Swapping residues in an antibody against a Labrys DUF982 protein

The starting antibody Fv covered a patch of loops, helices and strands on a DUF982 domain-containing protein from Labrys. This surface mixed leucines, a proline and a tryptophan with polar asparagines and charged arginines.

Target: MHVHIWSSPVRLKNGAGQPRIIATTEEAANFLLLNWPIETGEKFVEARRACLDVVNGIRPPDDARQAFIDACEEAGLSVVS

Starting antibody: VH: QVQLVQSGSELKKPGASVKVSCKASEYTFTDYNINWVKQAPGQGFEWMGWIDADLDKATYAQGFTGRFVFSLDTSVSTAYLQISSLKAEDTATYYCANLTDRGLEYWGQGTTVTVSS VL: DVVMTQTPPSLPVNPGEPASISCRSSQSVLLSPDDTMLHWYLQKPGQSPQLLIYKVSNRFSGVPDRFSGSGSGTDFTLKISWVEAEDVGVYFCSQILQKPITFGGGTKLEIK

Computed backbone of the complex, before any changes:
Amino acid sequence: MHVHIWSSPVRLKNGAGQPRIIATTEEAANFLLLNWPIETGEKFVEARRACLDVVNGIRPPDDARQAFIDACEEAGLSVVS
Amino acid sequence: QVQLVQSGSELKKPGASVKVSCKASEYTFTDYNINWVKQAPGQGFEWMGWIDADLDKATYAQGFTGRFVFSLDTSVSTAYLQISSLKAEDTATYYCANLTDRGLEYWGQGTTVTVSS
Amino acid sequence: DVVMTQTPPSLPVNPGEPASISCRSSQSVLLSPDDTMLHWYLQKPGQSPQLLIYKVSNRFSGVPDRFSGSGSGTDFTLKISWVEAEDVGVYFCSQILQKPITFGGGTKLEIK
């Protein structure tokens, strides 16, 4: 599988725990699938679509990065970088 | 190979509390999620929610937002399900399971909680 | 919620005969063109569930090749080409695309 690496990683933090680092579109898609704290949301749906579009070569990888950040903010996840 | 080992079965009275443990044996606990699933006697499965081991953040399915608490002790690679104010309807086998893109891939052996007067 | 409807609820089969179990989801469980988040489990008597088939058609490690899965859209099928005594138990389909994770009602496979 070709991996779609972002220009810089996204770091998620909750309290004193170790930051969760998301650096590729594939990692973000998996996080949206497996680790998402809310059932859905407008930004969540857009983030999944953006990840799919990036994997299909329709959008640049950093579009998924930004959509993922927006979804994290919607879901109340703390983005620290 | 991942192994999830749960605490033993419990017999409880209505109104009591129970705390079920789920210990992971094979990899860093902070690298995955623990999902909790209820199976009432003779019935199918009901997903209760999950806890993110990395973010230490619990998410509860509707119907499990009250008396149910998920928690972690990362120092011993153990997740917990606590049920307070036990009711007869809480009688069930409770499973912990690890979720991957392949589904609930690894399951604990189950902990049967029986609530009887 | 994605409702998973499983048929039949009970499936008595003679040893050596094929078996087929149907699962229908109330909406698509497609994550991407190559990933449909539909999985099958077997719960043998007195045991916890074990993963059999993931993403519609992929056998999990250690699962005999007489088990196969197929389907697309919202209609999925688990097949056993030749039923053995060890296959007795309750089979469940499940989806993980959307929370809450939901399961079919189960199909109890029995030997006649």

Antibody residues carry H: for heavy or L: for light, numbered sequentially along each chain, and unprefixed residues are the target's. All structures and outcomes came from computation, and none was measured. Each variant was compared with the best design so far, called the reference.

Variant 1. When H:Trp50Tyr/H:Asp56Leu/L:Met37Tyr was introduced into the starting antibody, predicted binding improved greatly. In CDR-H2, H:Trp50 had rested against Asn35 and Trp36, whereas tyrosine hydrogen-bonded to both backbones. H:Asp56 had only grazed Asn14, while leucine lay against Gly17. L:Tyr37 kept the Leu33 contact in CDR-L1. Nearby, H:Asp52 gained a salt bridge to Arg20, though H:Thr59 left Pro37. The new polar bonds plausibly helped, but no swap could be credited alone. This became the reference.

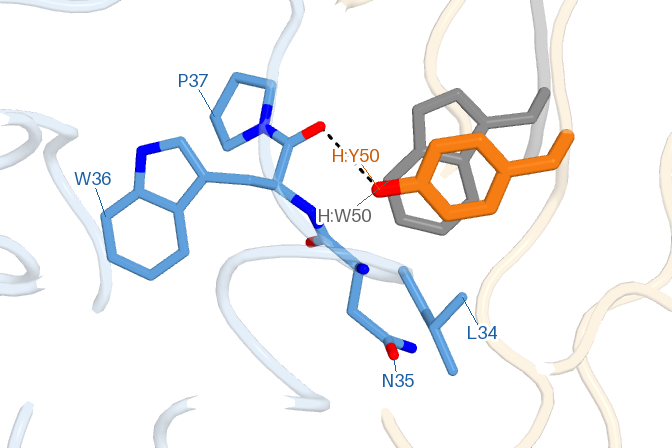
H:Trp50Tyr beside Asn35 and Trp36, with the old side chain gray, the new one orange and target residues blue. Each close-up shows one of several predicted models, with close polar atoms joined by dashes; the text counts only contacts that most of the models share.

Variant 2. After H:Asp52Asn/H:Leu55Ile, predicted affinity was far lower. H:Asp52 had bonded to Arg20 and Asn35, and H:Leu55 had nestled among Leu12, Lys13, Asn14, Arg20 and Phe31. The variant could not be placed reliably, so lost charge and altered branching were only possible causes.

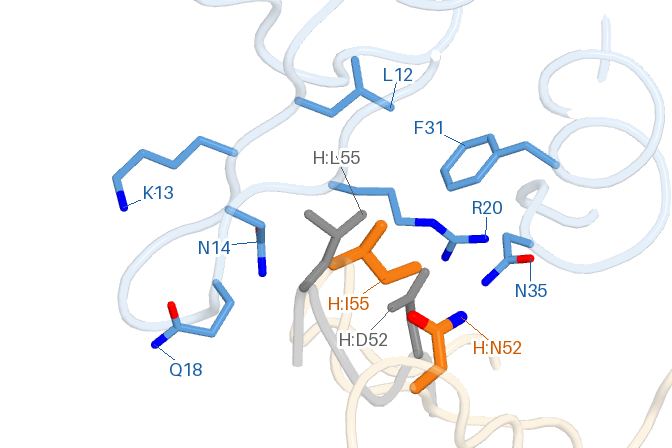
H:Asp52Asn/H:Leu55Ile laid onto the reference pose near Asn14, Arg20 and Phe31.

Variant 3. The modelled interaction between the target and the H:Asn33His/H:Tyr50Glu variant suffered badly. H:Asn33 in CDR-H1 and H:Tyr50 had formed hydrogen bonds along Leu34 to Trp36. No trustworthy structure emerged, but a bulkier histidine and a charged glutamate may have suited this neutral stretch poorly.

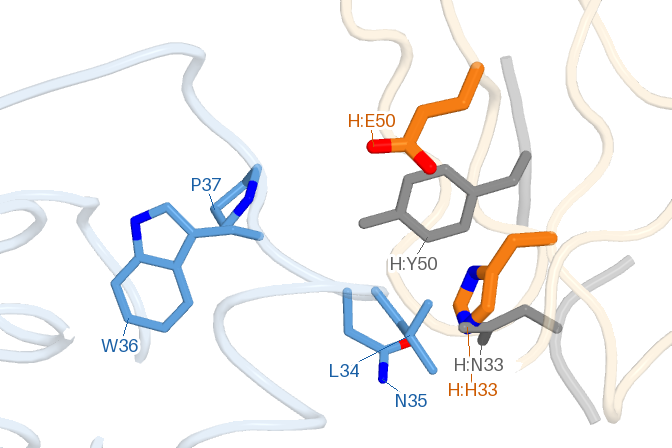
H:Asn33His/H:Tyr50Glu beside Leu34, Asn35 and Trp36.

Variant 4. When H:Asp54Leu/H:Leu56Glu entered the reference, predicted binding declined. H:Leu54 still touched Arg20, but lacked the aspartate's salt bridge and its backbone bond to Gln18. H:Glu56 gave up Gly17, and H:Leu55 lost much of its packing, suggesting that the tip of CDR-H2 had loosened.

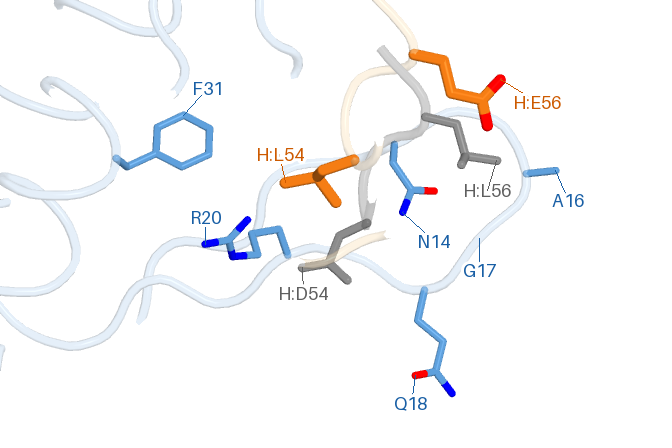
H:Asp54Leu/H:Leu56Glu near Gly17, Gln18 and Arg20.

Variant 5. After H:Tyr50Thr/H:Asp52Leu, computed affinity was lower. The short threonine lost tyrosine's bonds to the Asn35 and Trp36 backbone. H:Leu52 leaned on Asn35 and Pro37 but could not pair with Arg20, and the antibody shifted. Nonpolar contact apparently did not replace the polar anchors.

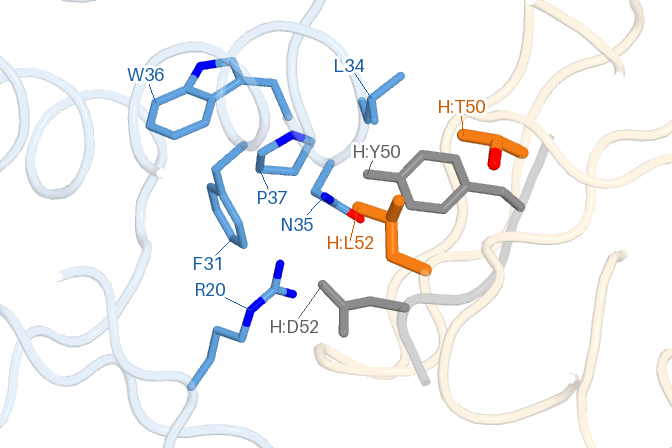
H:Tyr50Thr/H:Asp52Leu near Arg20, Asn35 and Pro37.

Variant 6. The predicted interaction with the H:Leu55Ile/H:Thr100Leu variant suffered heavily. H:Leu55 had fitted beside Leu12 and Phe31, while H:Thr100 in CDR-H3 had only brushed Leu34. Without a dependable pose, contacts could not explain the loss.

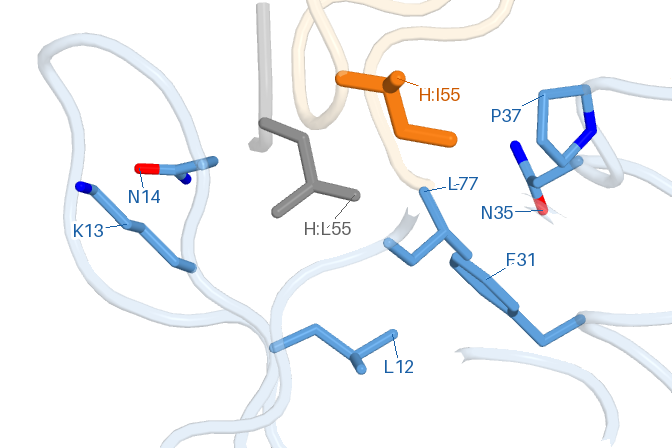
H:Leu55Ile near Leu12, Asn14 and Phe31.

Variant 7. When H:Tyr32Asn/H:Lys57Ile was introduced, predicted binding improved. H:Tyr32 in CDR-H1 had made no lasting contact, whereas H:Asn32 hydrogen-bonded to Arg20 through its backbone. H:Ile57 kept lysine's contact with Asn14 but dropped Leu77, and H:Thr59 regained Pro37. The shorter side chains may have let the loops settle closer. Both swaps joined the reference.

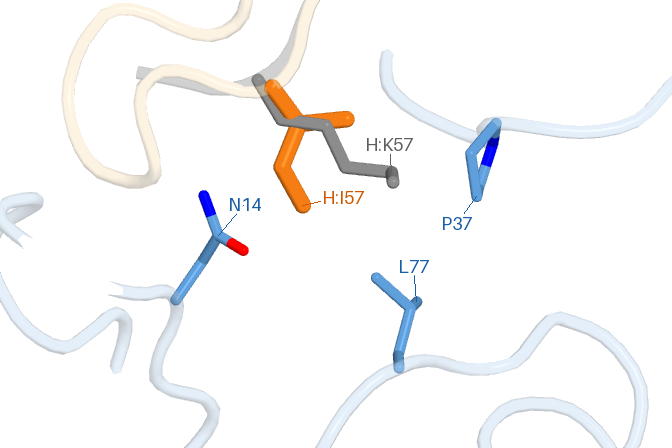
H:Lys57Ile near Asn14, Pro37 and Leu77.

Variant 8. After H:Tyr50Ile/H:Leu55Val, expected affinity was much lower. H:Ile50 had no hydroxyl for the target backbone and scarcely reached Leu34 and Asn35. H:Val55 kept the backbone bond to Asn14 but none of leucine's packing, and H:Asn32 lost Arg20. Both replacements were probably too short.

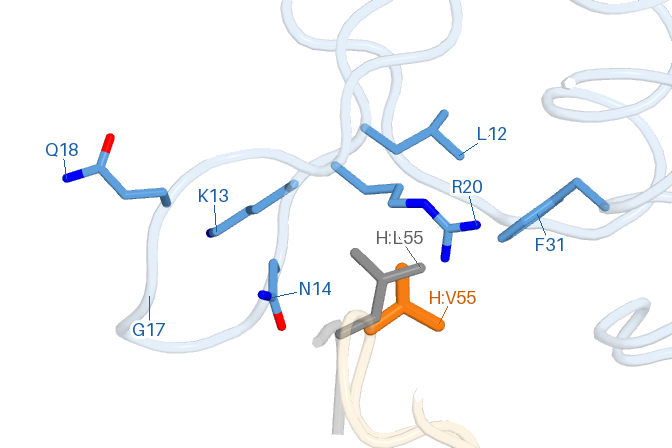
H:Leu55Val near Leu12, Asn14, Arg20 and Phe31.

Variant 9. The modelled interaction with the H:Leu99Gly/L:Leu31Trp variant benefited. L:Leu31 in CDR-L1 had hardly reached Arg48 and Leu52, but tryptophan pressed against both helix residues, as a broad ring can. Glycine in CDR-H3 gave up most contact with Leu34. H:Tyr50 now lay against Leu34 and Trp36, though it lost its bond to Asn35. Either swap could have contributed, and both joined the reference.

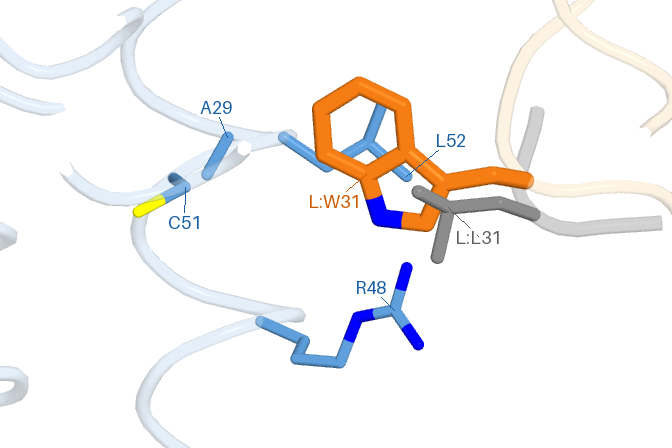
L:Leu31Trp beside Arg48, Cys51 and Leu52.

Variant 10. When H:Leu55Ala/H:Thr59Phe was introduced, computed binding declined. Phenylalanine extended threonine's Pro37 contact to Ile38 and Glu39, but alanine kept none of the contacts of H:Leu55. The gain at one end of CDR-H2 seemingly could not repay the loss at its tip.

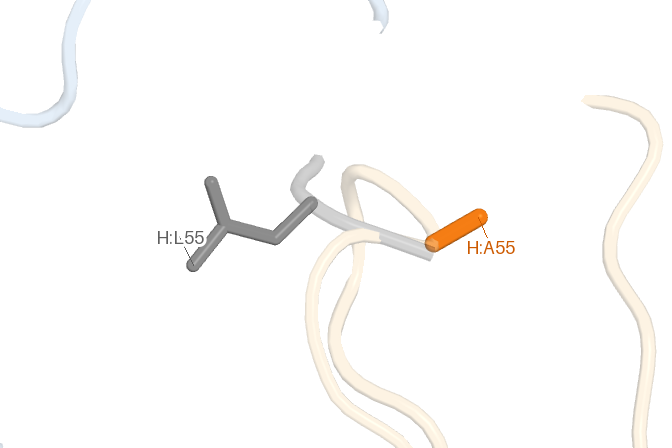
H:Leu55Ala with the old binder laid onto the new pose and no target residue close enough to draw.

Variant 11. After H:Asp31Tyr/L:Ser32Glu/L:Lys99Arg, predicted affinity was far lower. H:Tyr31 gained Asn30 but lost a backbone bond to Arg20, and L:Glu32 met Leu52 more fully than serine had. In CDR-L3, L:Arg99 extended lysine's bond with the Leu33 backbone to Leu32 and Trp36, while H:Tyr50 lost its packing against Trp36. With so much gained, the contacts did not readily explain the drop.

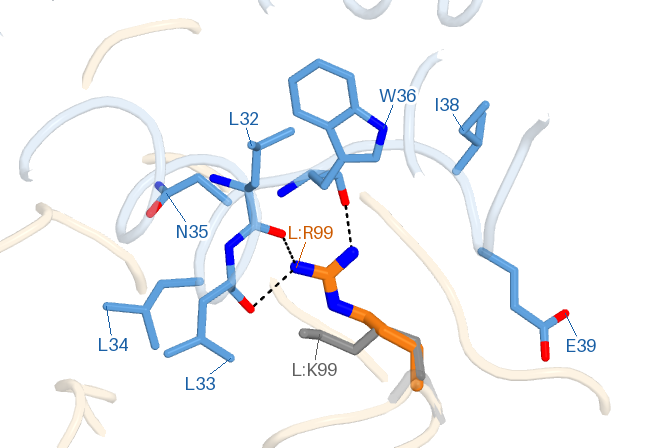
L:Lys99Arg beside Leu32, Leu33 and Trp36.

Variant 12. The computed interaction with the H:Leu55Ile/H:Leu56Asp/L:Ser32Gly variant suffered severely. The two leucines had covered the region around Asn14 and Gly17, while L:Ser32 had only skimmed Leu52. No reliable placement was found, so disturbed CDR-H2 packing remained a guess.

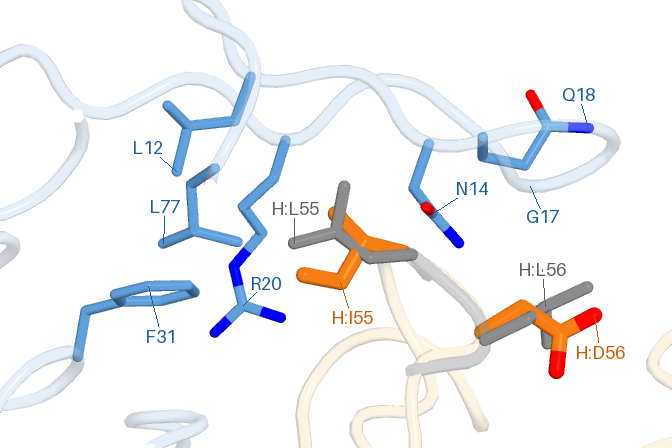
H:Leu55Ile/H:Leu56Asp laid onto the reference pose near Asn14, Gly17 and Arg20.

Variant 13. When L:Ser32Thr/L:Leu97Asn was introduced, predicted binding declined sharply. L:Ser32 had made little contact, and L:Leu97 in CDR-L3 had bonded to Arg48 through its backbone. The leucine may have supported the loop's shape, but the new pose was too uncertain to tell.

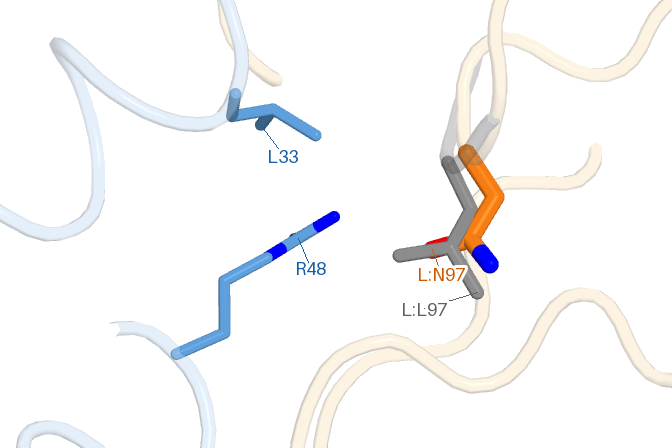
L:Leu97Asn laid onto the reference pose near Leu33 and Arg48.

Variant 14. After H:Asp52Leu/H:Leu55Ile/L:Tyr37Leu, modelled affinity was much lower. H:Leu52 traded the Arg20 salt bridge for contact with Phe31 and Asn35. H:Ile55 touched Pro19 and Arg20 but left Leu12, Lys13 and Phe31. L:Leu37 still met Leu33, making the heavy-chain swaps the likelier cause.

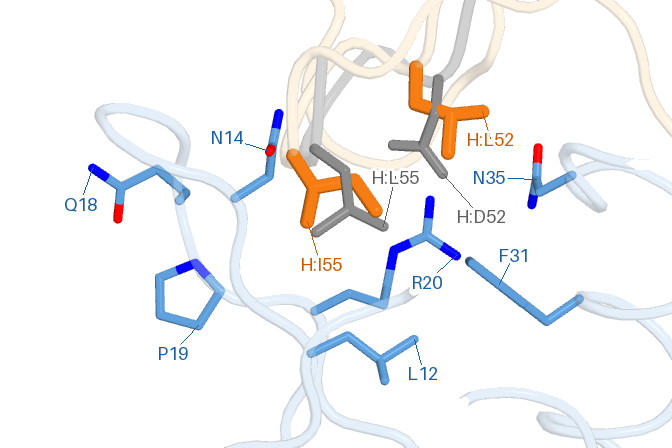
H:Asp52Leu/H:Leu55Ile near Pro19, Arg20, Phe31 and Asn35.

Variant 15. The predicted interaction with the H:Thr59Gln/L:Leu97Ile variant suffered greatly. Glutamine only grazed Pro37, where threonine had rested. L:Ile97 lost the backbone bond to Arg48 and merely brushed Leu33, again hinting that leucine had shaped this loop. H:Asp31 and H:Tyr50 also stopped packing against Leu34.

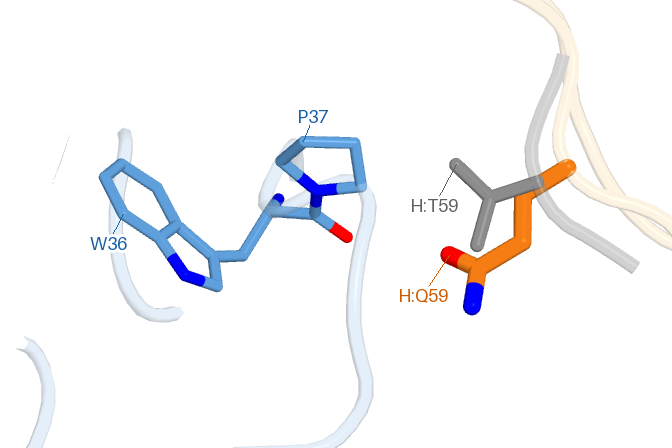
H:Thr59Gln beside Trp36 and Pro37.

Variant 16. When H:Tyr50Trp/L:Trp31Phe/L:Tyr37Met was introduced, expected binding declined steeply. H:Trp50 kept tyrosine's packing but lost the hydrogen bond to Trp36. L:Phe31 left Arg48 and Leu52 for Ala29 and Leu33, and L:Met37 hardly reached Leu33. Aromatic rings were apparently not interchangeable here, although no swap was isolated.

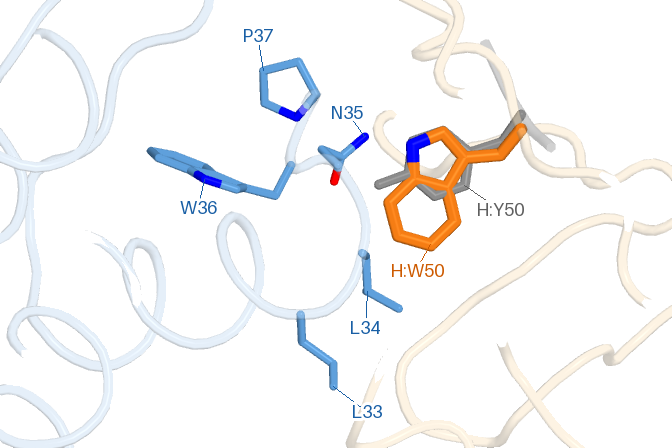
H:Tyr50Trp beside Leu34, Asn35 and Trp36.

The best design was variant 9, predicted to bind far better than the start. It carried H:Tyr32Asn/H:Trp50Tyr/H:Asp56Leu/H:Lys57Ile/H:Leu99Gly and L:Leu31Trp/L:Met37Tyr.

Final antibody: VH: QVQLVQSGSELKKPGASVKVSCKASEYTFTDNNINWVKQAPGQGFEWMGYIDADLLIATYAQGFTGRFVFSLDTSVSTAYLQISSLKAEDTATYYCANGTDRGLEYWGQGTTVTVSS VL: DVVMTQTPPSLPVNPGEPASISCRSSQSVLWSPDDTYLHWYLQKPGQSPQLLIYKVSNRFSGVPDRFSGSGSGTDFTLKISWVEAEDVGVYFCSQILQKPITFGGGTKLEIK

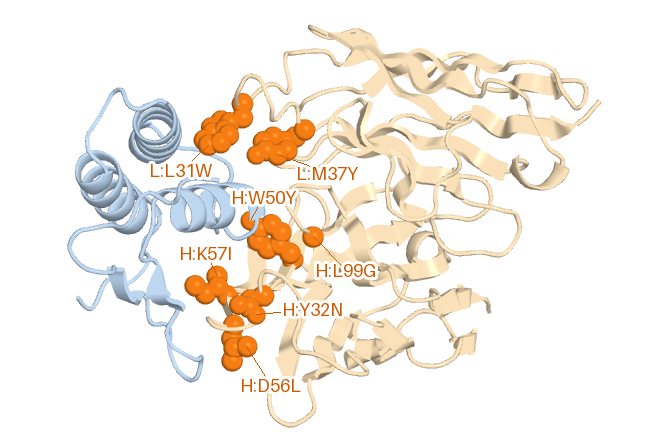
The final complex, with the target pale blue, the binder pale orange and side chains that differ from the start as orange spheres.

Because swaps always came in groups, the preferences at single positions were inferred. The predictions favored an interface centered on CDR-H2, with aspartates at H:52 and H:54 pairing with Arg20, leucine at H:55 reaching Leu12 and Phe31, and tyrosine at H:50 bonding to the Trp36 backbone. Nonpolar side chains at H:56 and H:57 covered Gly17 and Asn14. On the light chain, they favored tryptophan at L:31 against Arg48 and Leu52, tyrosine at L:37 against Leu33, and leucine at L:97, whose backbone met Arg48. They disfavored variants that removed the charges facing Arg20, replaced H:Tyr50, shortened H:Leu55, or exchanged H:Leu55 or L:Leu97 for even as close a relative as isoleucine.